# Reading a nanobody interface through its mutants

The target is an AAA+ ATPase domain-containing protein from unclassified Candidatus Rokubacteria, possibly just one domain of it.

Target sequence: MTMLSLSDVSRDFITRGKTIQAMAGVSLDVSAGEFLTVVGPSGCGKSTLLNIVCGLLAPNIIRTLVYDPEVILMDEPFGPLDAQTRLLLQDQLLKLWDGARKTIVFITHDLGEAVALADRVVVMTARPGTVKRICPVPLERPRDLFHLHDDERFRQTYDTLWDDLEAEVRRAPA

Starting nanobody (VHH) sequence: QVQLVETGGGLVQPGGSLRLSCTASGFTVRRYFMTWYRQAPGKQRELVAVIEALRGETNYTDSVRGRFTISRDNTKNMVYLQMNSLKPEDTAVYYCNVQYFGSWGQGTQVTVSS

Folding the sequences together gives this model.
Amino acid sequence: MTMLSLSDVSRDFITRGKTIQAMAGVSLDVSAGEFLTVVGPSGCGKSTLLNIVCGLLAPNIIRTLVYDPEVILMDEPFGPLDAQTRLLLQDQLLKLWDGARKTIVFITHDLGEAVALADRVVVMTARPGTVKRICPVPLERPRDLFHLHDDERFRQTYDTLWDDLEAEVRRAPA
Amino acid sequence: QVQLVETGGGLVQPGGSLRLSCTASGFTVRRYFMTWYRQAPGKQRELVAVIEALRGETNYTDSVRGRFTISRDNTKNMVYLQMNSLKPEDTAVYYCNVQYFGSWGQGTQVTVSS
């Protein structure tokens, strides 16, 4: 069952007389009970995407938007925390999530966090943002976050997505 | 198998300098956030420095900012901590680590005393 569906969603902004295309044709489906993470370079439209989904921002162009309000949207919820505190909270989030199996869309710039938490990772391009890759994470649940680096599947998934993300970070202005 | 080995510790007088080294195997240090932690006797392990994977940005705990520098050598798969202007309160066992790796090496002892 699809809990969130976007089809060909675009958004432009006008700043000092110039049009800045934040998003260009984003399409994405999220299933019931899925933990989905979204990663991409700064300015790629991750937060713009969430604001459109929750209704805080109107898209310029849209063909379809379906959003069940039971979908939990998280925008870099652990961003300012140190690495050990983040790991503990990530572990607690997964334990809590496993009991309820809510549908989550989790935005982060931390690729390790994206792979560690998600069923699928969405990599976005540099601005104008669109979906570059959607990658299933081949790790069973429950996950032992304290020993993920020992798992070859974690490292292989991470390395593949790292190459995609590095290319986009190189394209993005600092 | 992922392994991290810390070296370069020693006894040094206040105001002195040391460079710590972390040799990594089983993964490529360039691709991951790498961290240095320290643990003084009777205290909790605390973050000292981090170097990010993509752009190589660094960050430091306030007590060492301006005195310590984290860096890496991707050809040798090593991470360094250059420690300048050392103070007695920097005395600790120093550890390097990578995110989602729950084991700690033996660390390397740094002792700052006159």

Numbering is sequential along each chain, with no antibody scheme. The target's site includes a helical stretch from F154 to R170, a loop from L145 to H147 with neighbors L148, H149 and D150, and patches around Q84 and G112.

All structures and binding outcomes here are computed, and none has been measured. Each mutant is made from, and compared with, the working design, meaning the best so far. Mutations are always in the binder.

## 1. R55P

Is R55P predicted to give a better, worse or equivalent binder?

Prediction: A better binder. In CDR2, R55 hydrogen-bonds to the backbone of target V169, which proline only grazes. Binder V2 gains packing on target H149. The hydrogen bond appears dispensable, and proline may help by stiffening the loop. This becomes the working design.

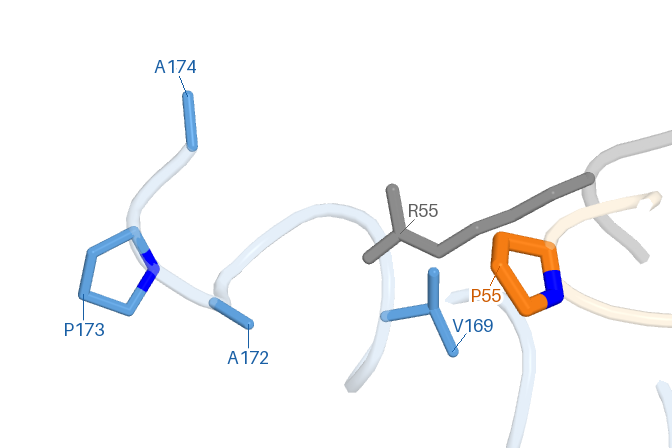
R55P near target V169 and A172, with the old side chain gray, the new one orange and target residues blue. Only one of the repeated predictions is pictured each time, with dashes for its possible hydrogen bonds; the text counts only contacts that most of the models share.

## 2. F101L

Does F101L leave predicted binding unchanged?

Prediction: No, it falls sharply. F101 in CDR3 packs against target H149, whereas the leucine mutant has no reliable placement on the target. Keeping a hydrophobic side chain is apparently not enough, and the contacts do not explain so large a loss. F101 stays.

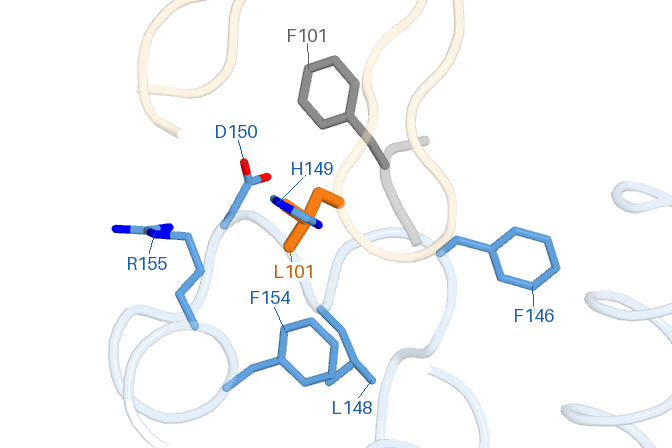
F101L overlaid on the earlier pose, near target F146, H149 and D150.

## 3. E52L

Is E52L expected to be affinity-enhancing, affinity-reducing or neutral?

Prediction: Strongly affinity-reducing. E52 in CDR2 only brushes target H109, yet with leucine no convincing complex forms. So faint a contact cannot account for this. The glutamate may support the binder's own loops, and it is kept.

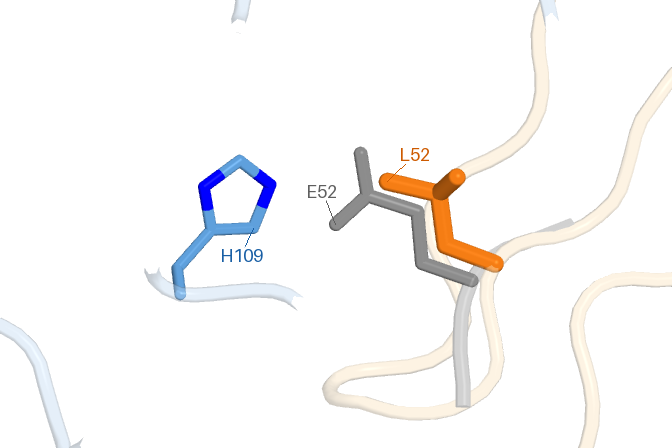
E52L beside target H109.

## 4. Y32K/Y100V

Should we expect Y32K/Y100V to leave binding intact or change it?

Prediction: Change it, much for the worse. Y32 in CDR1 rests on target H149 and Y158. Y100 in CDR3 fills a largely hydrophobic pocket of target L87, G112, A116, L145, L148 and F154. It also hydrogen-bonds to target Q90 and the E113 backbone, and pairs backbone to backbone with target L148 and H149.

The mutant has no dependable pose. Lysine replaces a flat ring with a flexible charge, and valine probably cannot fill the pocket, but their effects cannot be separated. Both tyrosines stay.

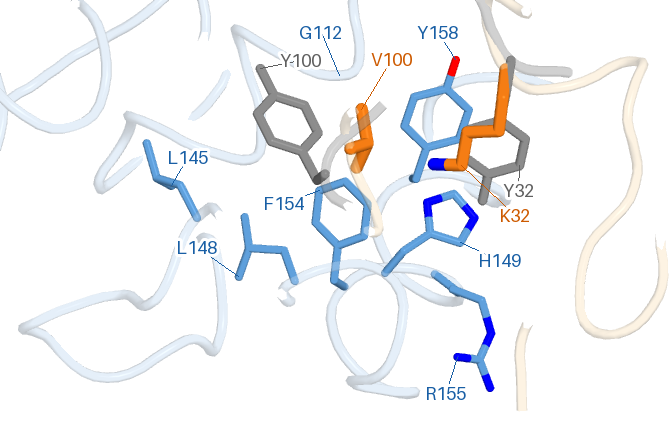
Y32K/Y100V overlaid on the earlier pose, near target L145, H149, F154 and Y158.

## 5. L54Y/V98N

Is it true that L54Y/V98N is predicted to impair recognition?

Prediction: True, severely. L54 in CDR2 lies against target W162, L165 and E166, and V98 in CDR3 against target H149. The mutant's placement is uncertain. Tyrosine may crowd the helix, or asparagine may be too polar for valine's packing role. Neither is adopted.

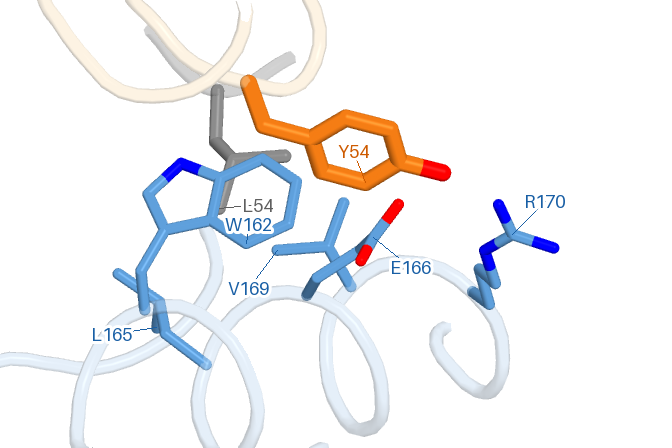
L54Y near target W162, L165 and E166.

## 6. L54F/Y100T

Is L54F/Y100T predicted to bind better, worse or equally well?

Prediction: Far worse. No trustworthy pose remains. Phenylalanine adds bulk where L54 meets the target helix, while threonine is probably too short for the Y100 pocket. Either could be responsible, and both are discarded.

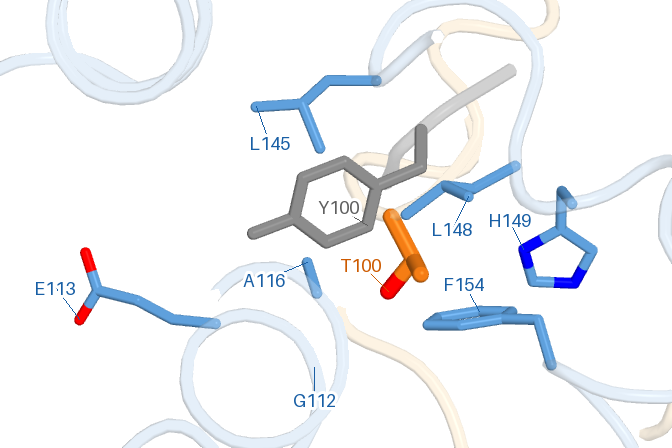
Y100T overlaid on the earlier pose, near target G112, A116, L145 and F154.

## 7. R31Y

Is predicted binding unchanged by R31Y?

Prediction: No, it drops steeply. R31 in CDR1 forms salt bridges with target D159 and D163 and packs on target D159 and W162. Its backbone hydrogen-bonds to target Y158 and W162. The mutant finds no clear pose, plausibly because a neutral ring cannot pair with the aspartates. R31 stays.

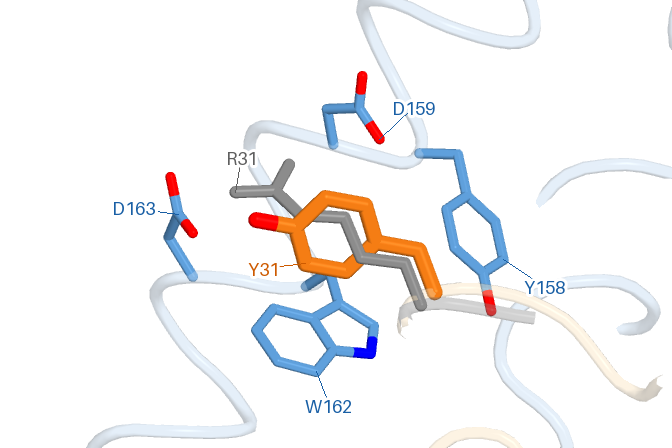
R31Y overlaid on the earlier pose, near target Y158, D159, W162 and D163.

## 8. R31K/Y100V

Should R31K/Y100V be classed as enhancing, reducing or neutral for predicted affinity?

Prediction: Strongly reducing. The complex cannot be modelled with confidence. Lysine keeps the positive charge facing the target's aspartates, but valine gives up the ring and hydroxyl of Y100. This does not show whether lysine alone would serve. Neither mutation is kept.

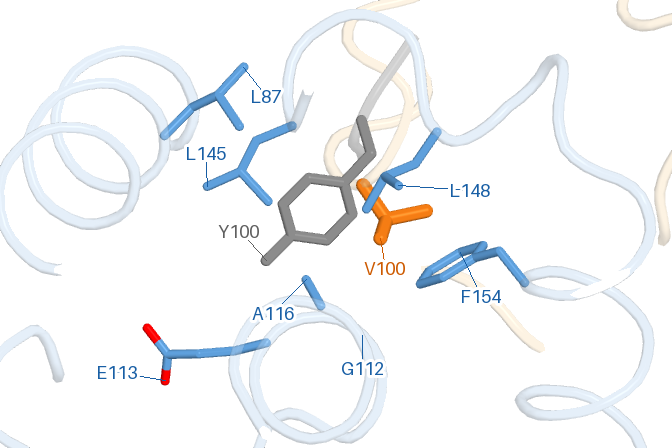
Y100V among target L87, A116, L145, L148 and F154.

## 9. G26D/F101G

Should we expect G26D/F101G to preserve binding or alter it?

Prediction: Alter it, for the better. Position 26 in CDR1 skims target R155 as either residue. G101 gives up phenylalanine's packing on target H149 and only lightly meets it and target F146.

Binder R31 loses packing on target D159, binder Q99 its backbone hydrogen bond to target H149, and binder Y100 its bond to the target E113 backbone. These losses do not explain the gain, though glycine may let CDR3 bend more comfortably. Both mutations enter the working design.

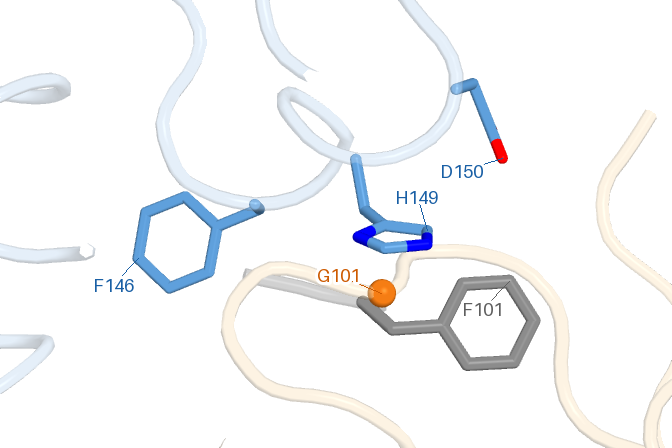
F101G near target F146, H149 and D150.

## 10. F33N

Would F33N impair predicted recognition?

Prediction: No, recognition improves. F33 in CDR1 presses against target D110, while asparagine makes only glancing contact with target D110 and Y158. A smaller, polar side chain may suit the carboxylate better than a hydrophobic ring does. F33N is carried forward.

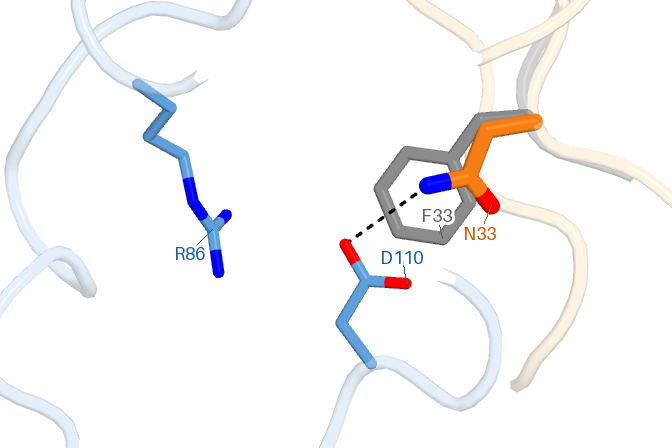
F33N near target R86 and D110.

## 11. G101D

Is G101D predicted to make a better, worse or equivalent binder?

Prediction: A worse binder. Like glycine, aspartate scarcely reaches target F146 and H149. Binder R31 regains packing on target D159, but framework residues R45 and L47 lose their backbone hydrogen bonds to target Q84. Replacing the flexible glycine may shift how the whole binder sits. G101 stays.

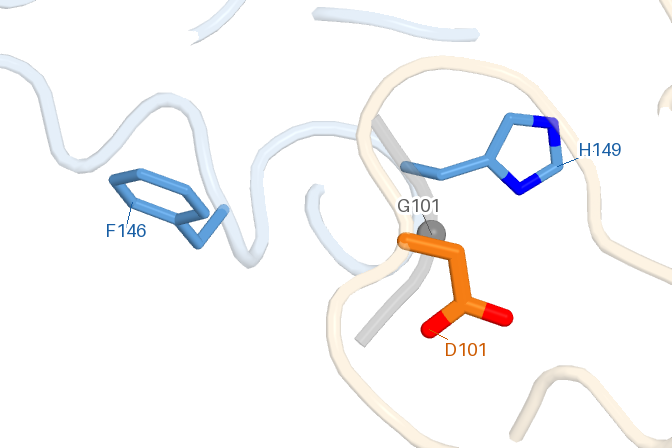
G101D near target F146 and H149.

## 12. G102E

Does G102E leave predicted binding where it is?

Prediction: Yes, about unchanged. G102 in CDR3 shares a backbone hydrogen bond with target F146. Glutamate keeps it and adds packing on that residue, with no evident benefit. The working design retains glycine.

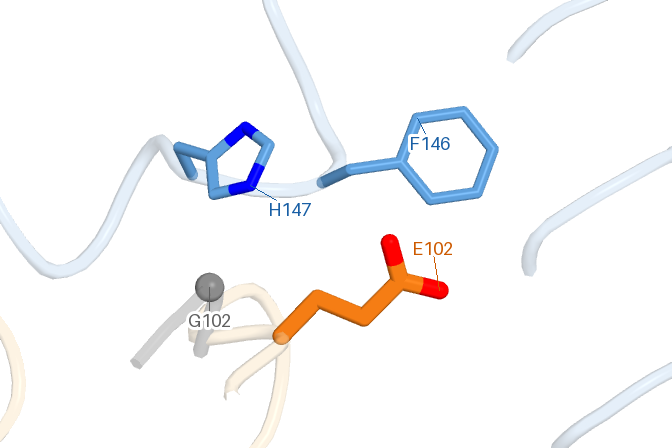
G102E beside target F146 and H147.

## 13. G102W

Does G102W enhance, reduce or preserve predicted affinity?

Prediction: It greatly reduces it. The backbone bond to target F146 gives way to one with target H149, and tryptophan packs on target H149 and F154. Binder F27 and Y32 lose their packing on H149, and binder R31 its bond to the target D159 backbone.

New packing of binder R31 on target D159 and binder Y100 on target A83 does not compensate. The large ring seems to displace CDR1 from the histidine. G102W is dropped.

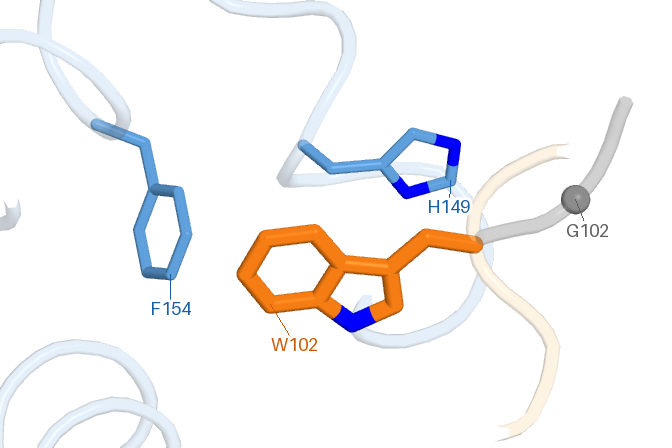
G102W near target H149 and F154, with the old binder overlaid on the new pose.

## 14. F27Y

Should we expect F27Y to leave binding intact or change it?

Prediction: Leave it essentially intact. Both rings pack on target H149 from CDR1, so the added hydroxyl appears to matter little. F27 stays.

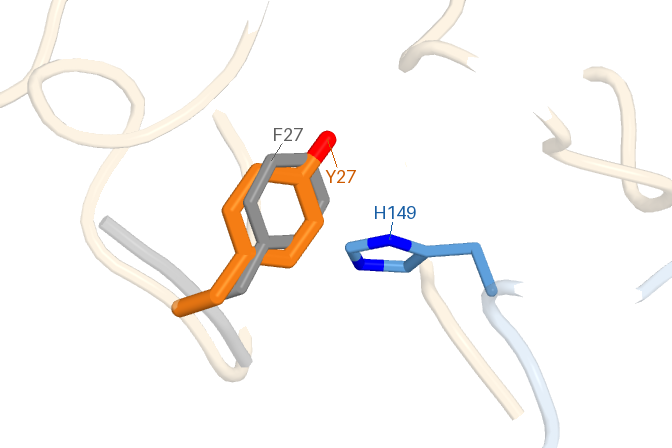
F27Y beside target H149.

## 15. R31S/G102H

Is it true that R31S/G102H would weaken predicted recognition?

Prediction: True. Serine keeps packing on target W162, and its backbone bonds to target Y158 and W162, but the salt bridges to target D159 and D163 disappear. H102 trades the target F146 backbone bond for packing and a hydrogen bond with target H147. Lost charge pairing is a plausible cause, though histidine may contribute. Neither is adopted.

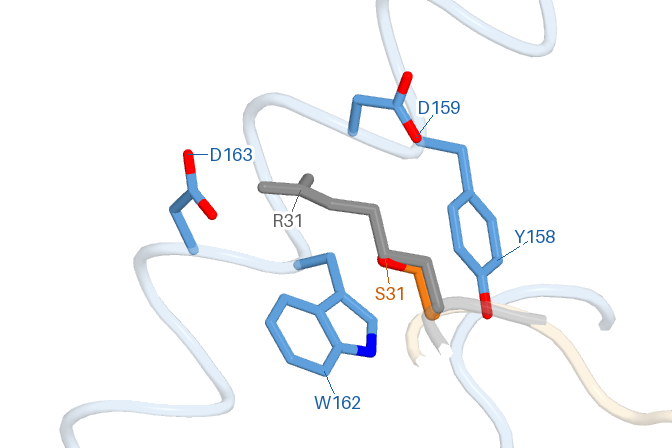
R31S near target Y158, D159, W162 and D163.

## 16. G102D

Is G102D predicted to bind better, worse or equally well?

Prediction: About equally well. Aspartate exchanges the target F146 backbone bond for packing and a hydrogen bond with target H147, and binder R45 loses its backbone bond to target Q84. The F146 bond thus looks replaceable, which points further toward R31S as the cost in the previous mutant. G102 stays.

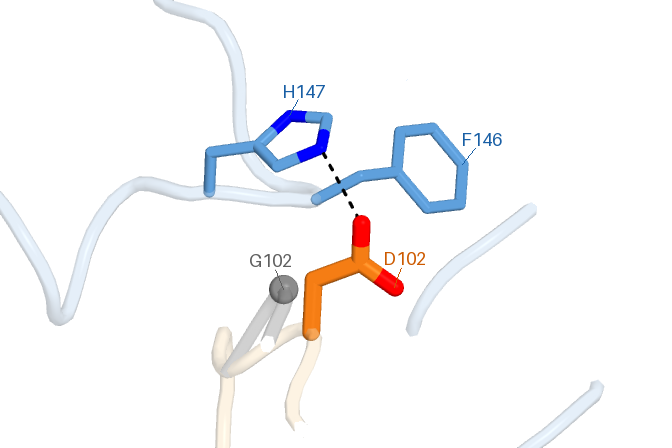
G102D beside target F146 and H147.

## 17. D26G

Does D26G leave predicted binding unchanged?

Prediction: No, it rises. D26 has no lasting target contact, and the restored glycine just grazes target R155. Binder V2 gains packing on R155, while binder R31 packs on target D159 in place of bonding to its backbone. Glycine may suit the start of CDR1 better, and the gain in mutant 9 probably came from F101G. The reversion is kept.

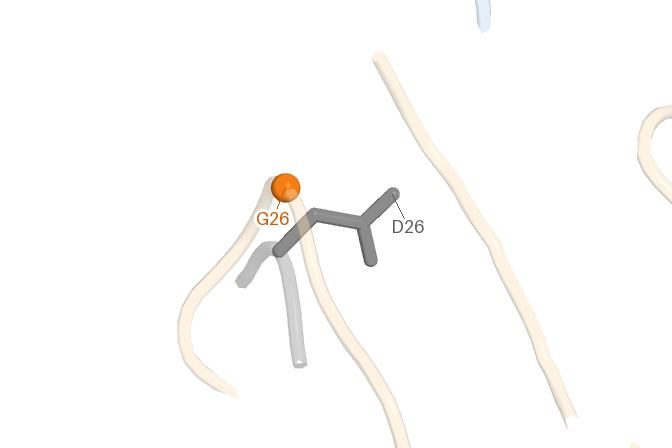
D26G, with no target residue near enough to be drawn.

## 18. Q99L/Y100F

Is Q99L/Y100F expected to be affinity-enhancing, affinity-reducing or neutral?

Prediction: Strongly affinity-reducing. No credible pose is found. Leucine cannot reproduce the hydrogen bond from Q99 in CDR3 to target D110. Phenylalanine keeps the ring of Y100 but lacks its hydroxyl, the likely partner of target Q90. Either loss could matter, and both mutations are discarded.

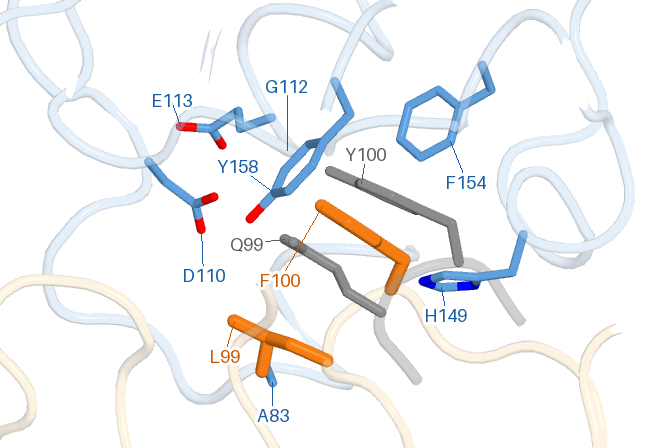
Q99L/Y100F near target D110, G112, E113 and F154.

## The final design

The best design is mutant 17, which differs from the start by F33N/R55P/F101G. It is predicted to bind far better than the starting nanobody, with a confidently modelled interface.

Final sequence: QVQLVETGGGLVQPGGSLRLSCTASGFTVRRYNMTWYRQAPGKQRELVAVIEALPGETNYTDSVRGRFTISRDNTKNMVYLQMNSLKPEDTAVYYCNVQYGGSWGQGTQVTVSS

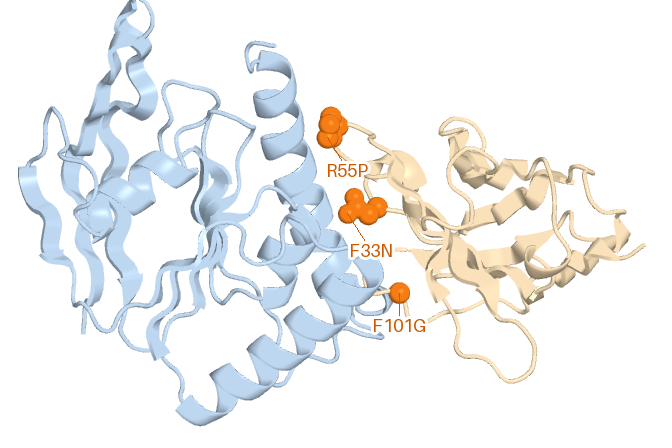
The final complex, with the target pale blue, the binder pale orange and side chains that differ from the start as orange spheres.

## What this target wants

The predictions favor tyrosine at binder position 100, filling the pocket around target L87, A116, L145 and F154 and bonding to target Q90. Every mutant replacing it fares far worse, although each also carries a second mutation. They also favor arginine at binder 31, facing target D159 and D163.

Around these anchors, the modelled binder surrounds target H149 with V2, F27, Y32 and V98, and tyrosine serves equally at 27. Binder R30 pairs with target E166, binder L54 rests on the same helix, and binder Q99 bonds to target D110. Framework Y37, R45 and L47 meet target Q84.

Elsewhere in the binder, the predictions favor a small polar asparagine at 33, proline at 55, and glycine at 26 and 101. Position 102 accepts glycine, aspartate or glutamate. They disfavor tryptophan at 102, leucine at 52, leucine or aspartate at 101, and loss of the charge at 31. Aromatic residues at 54 remain suspect, being tested only in double mutants.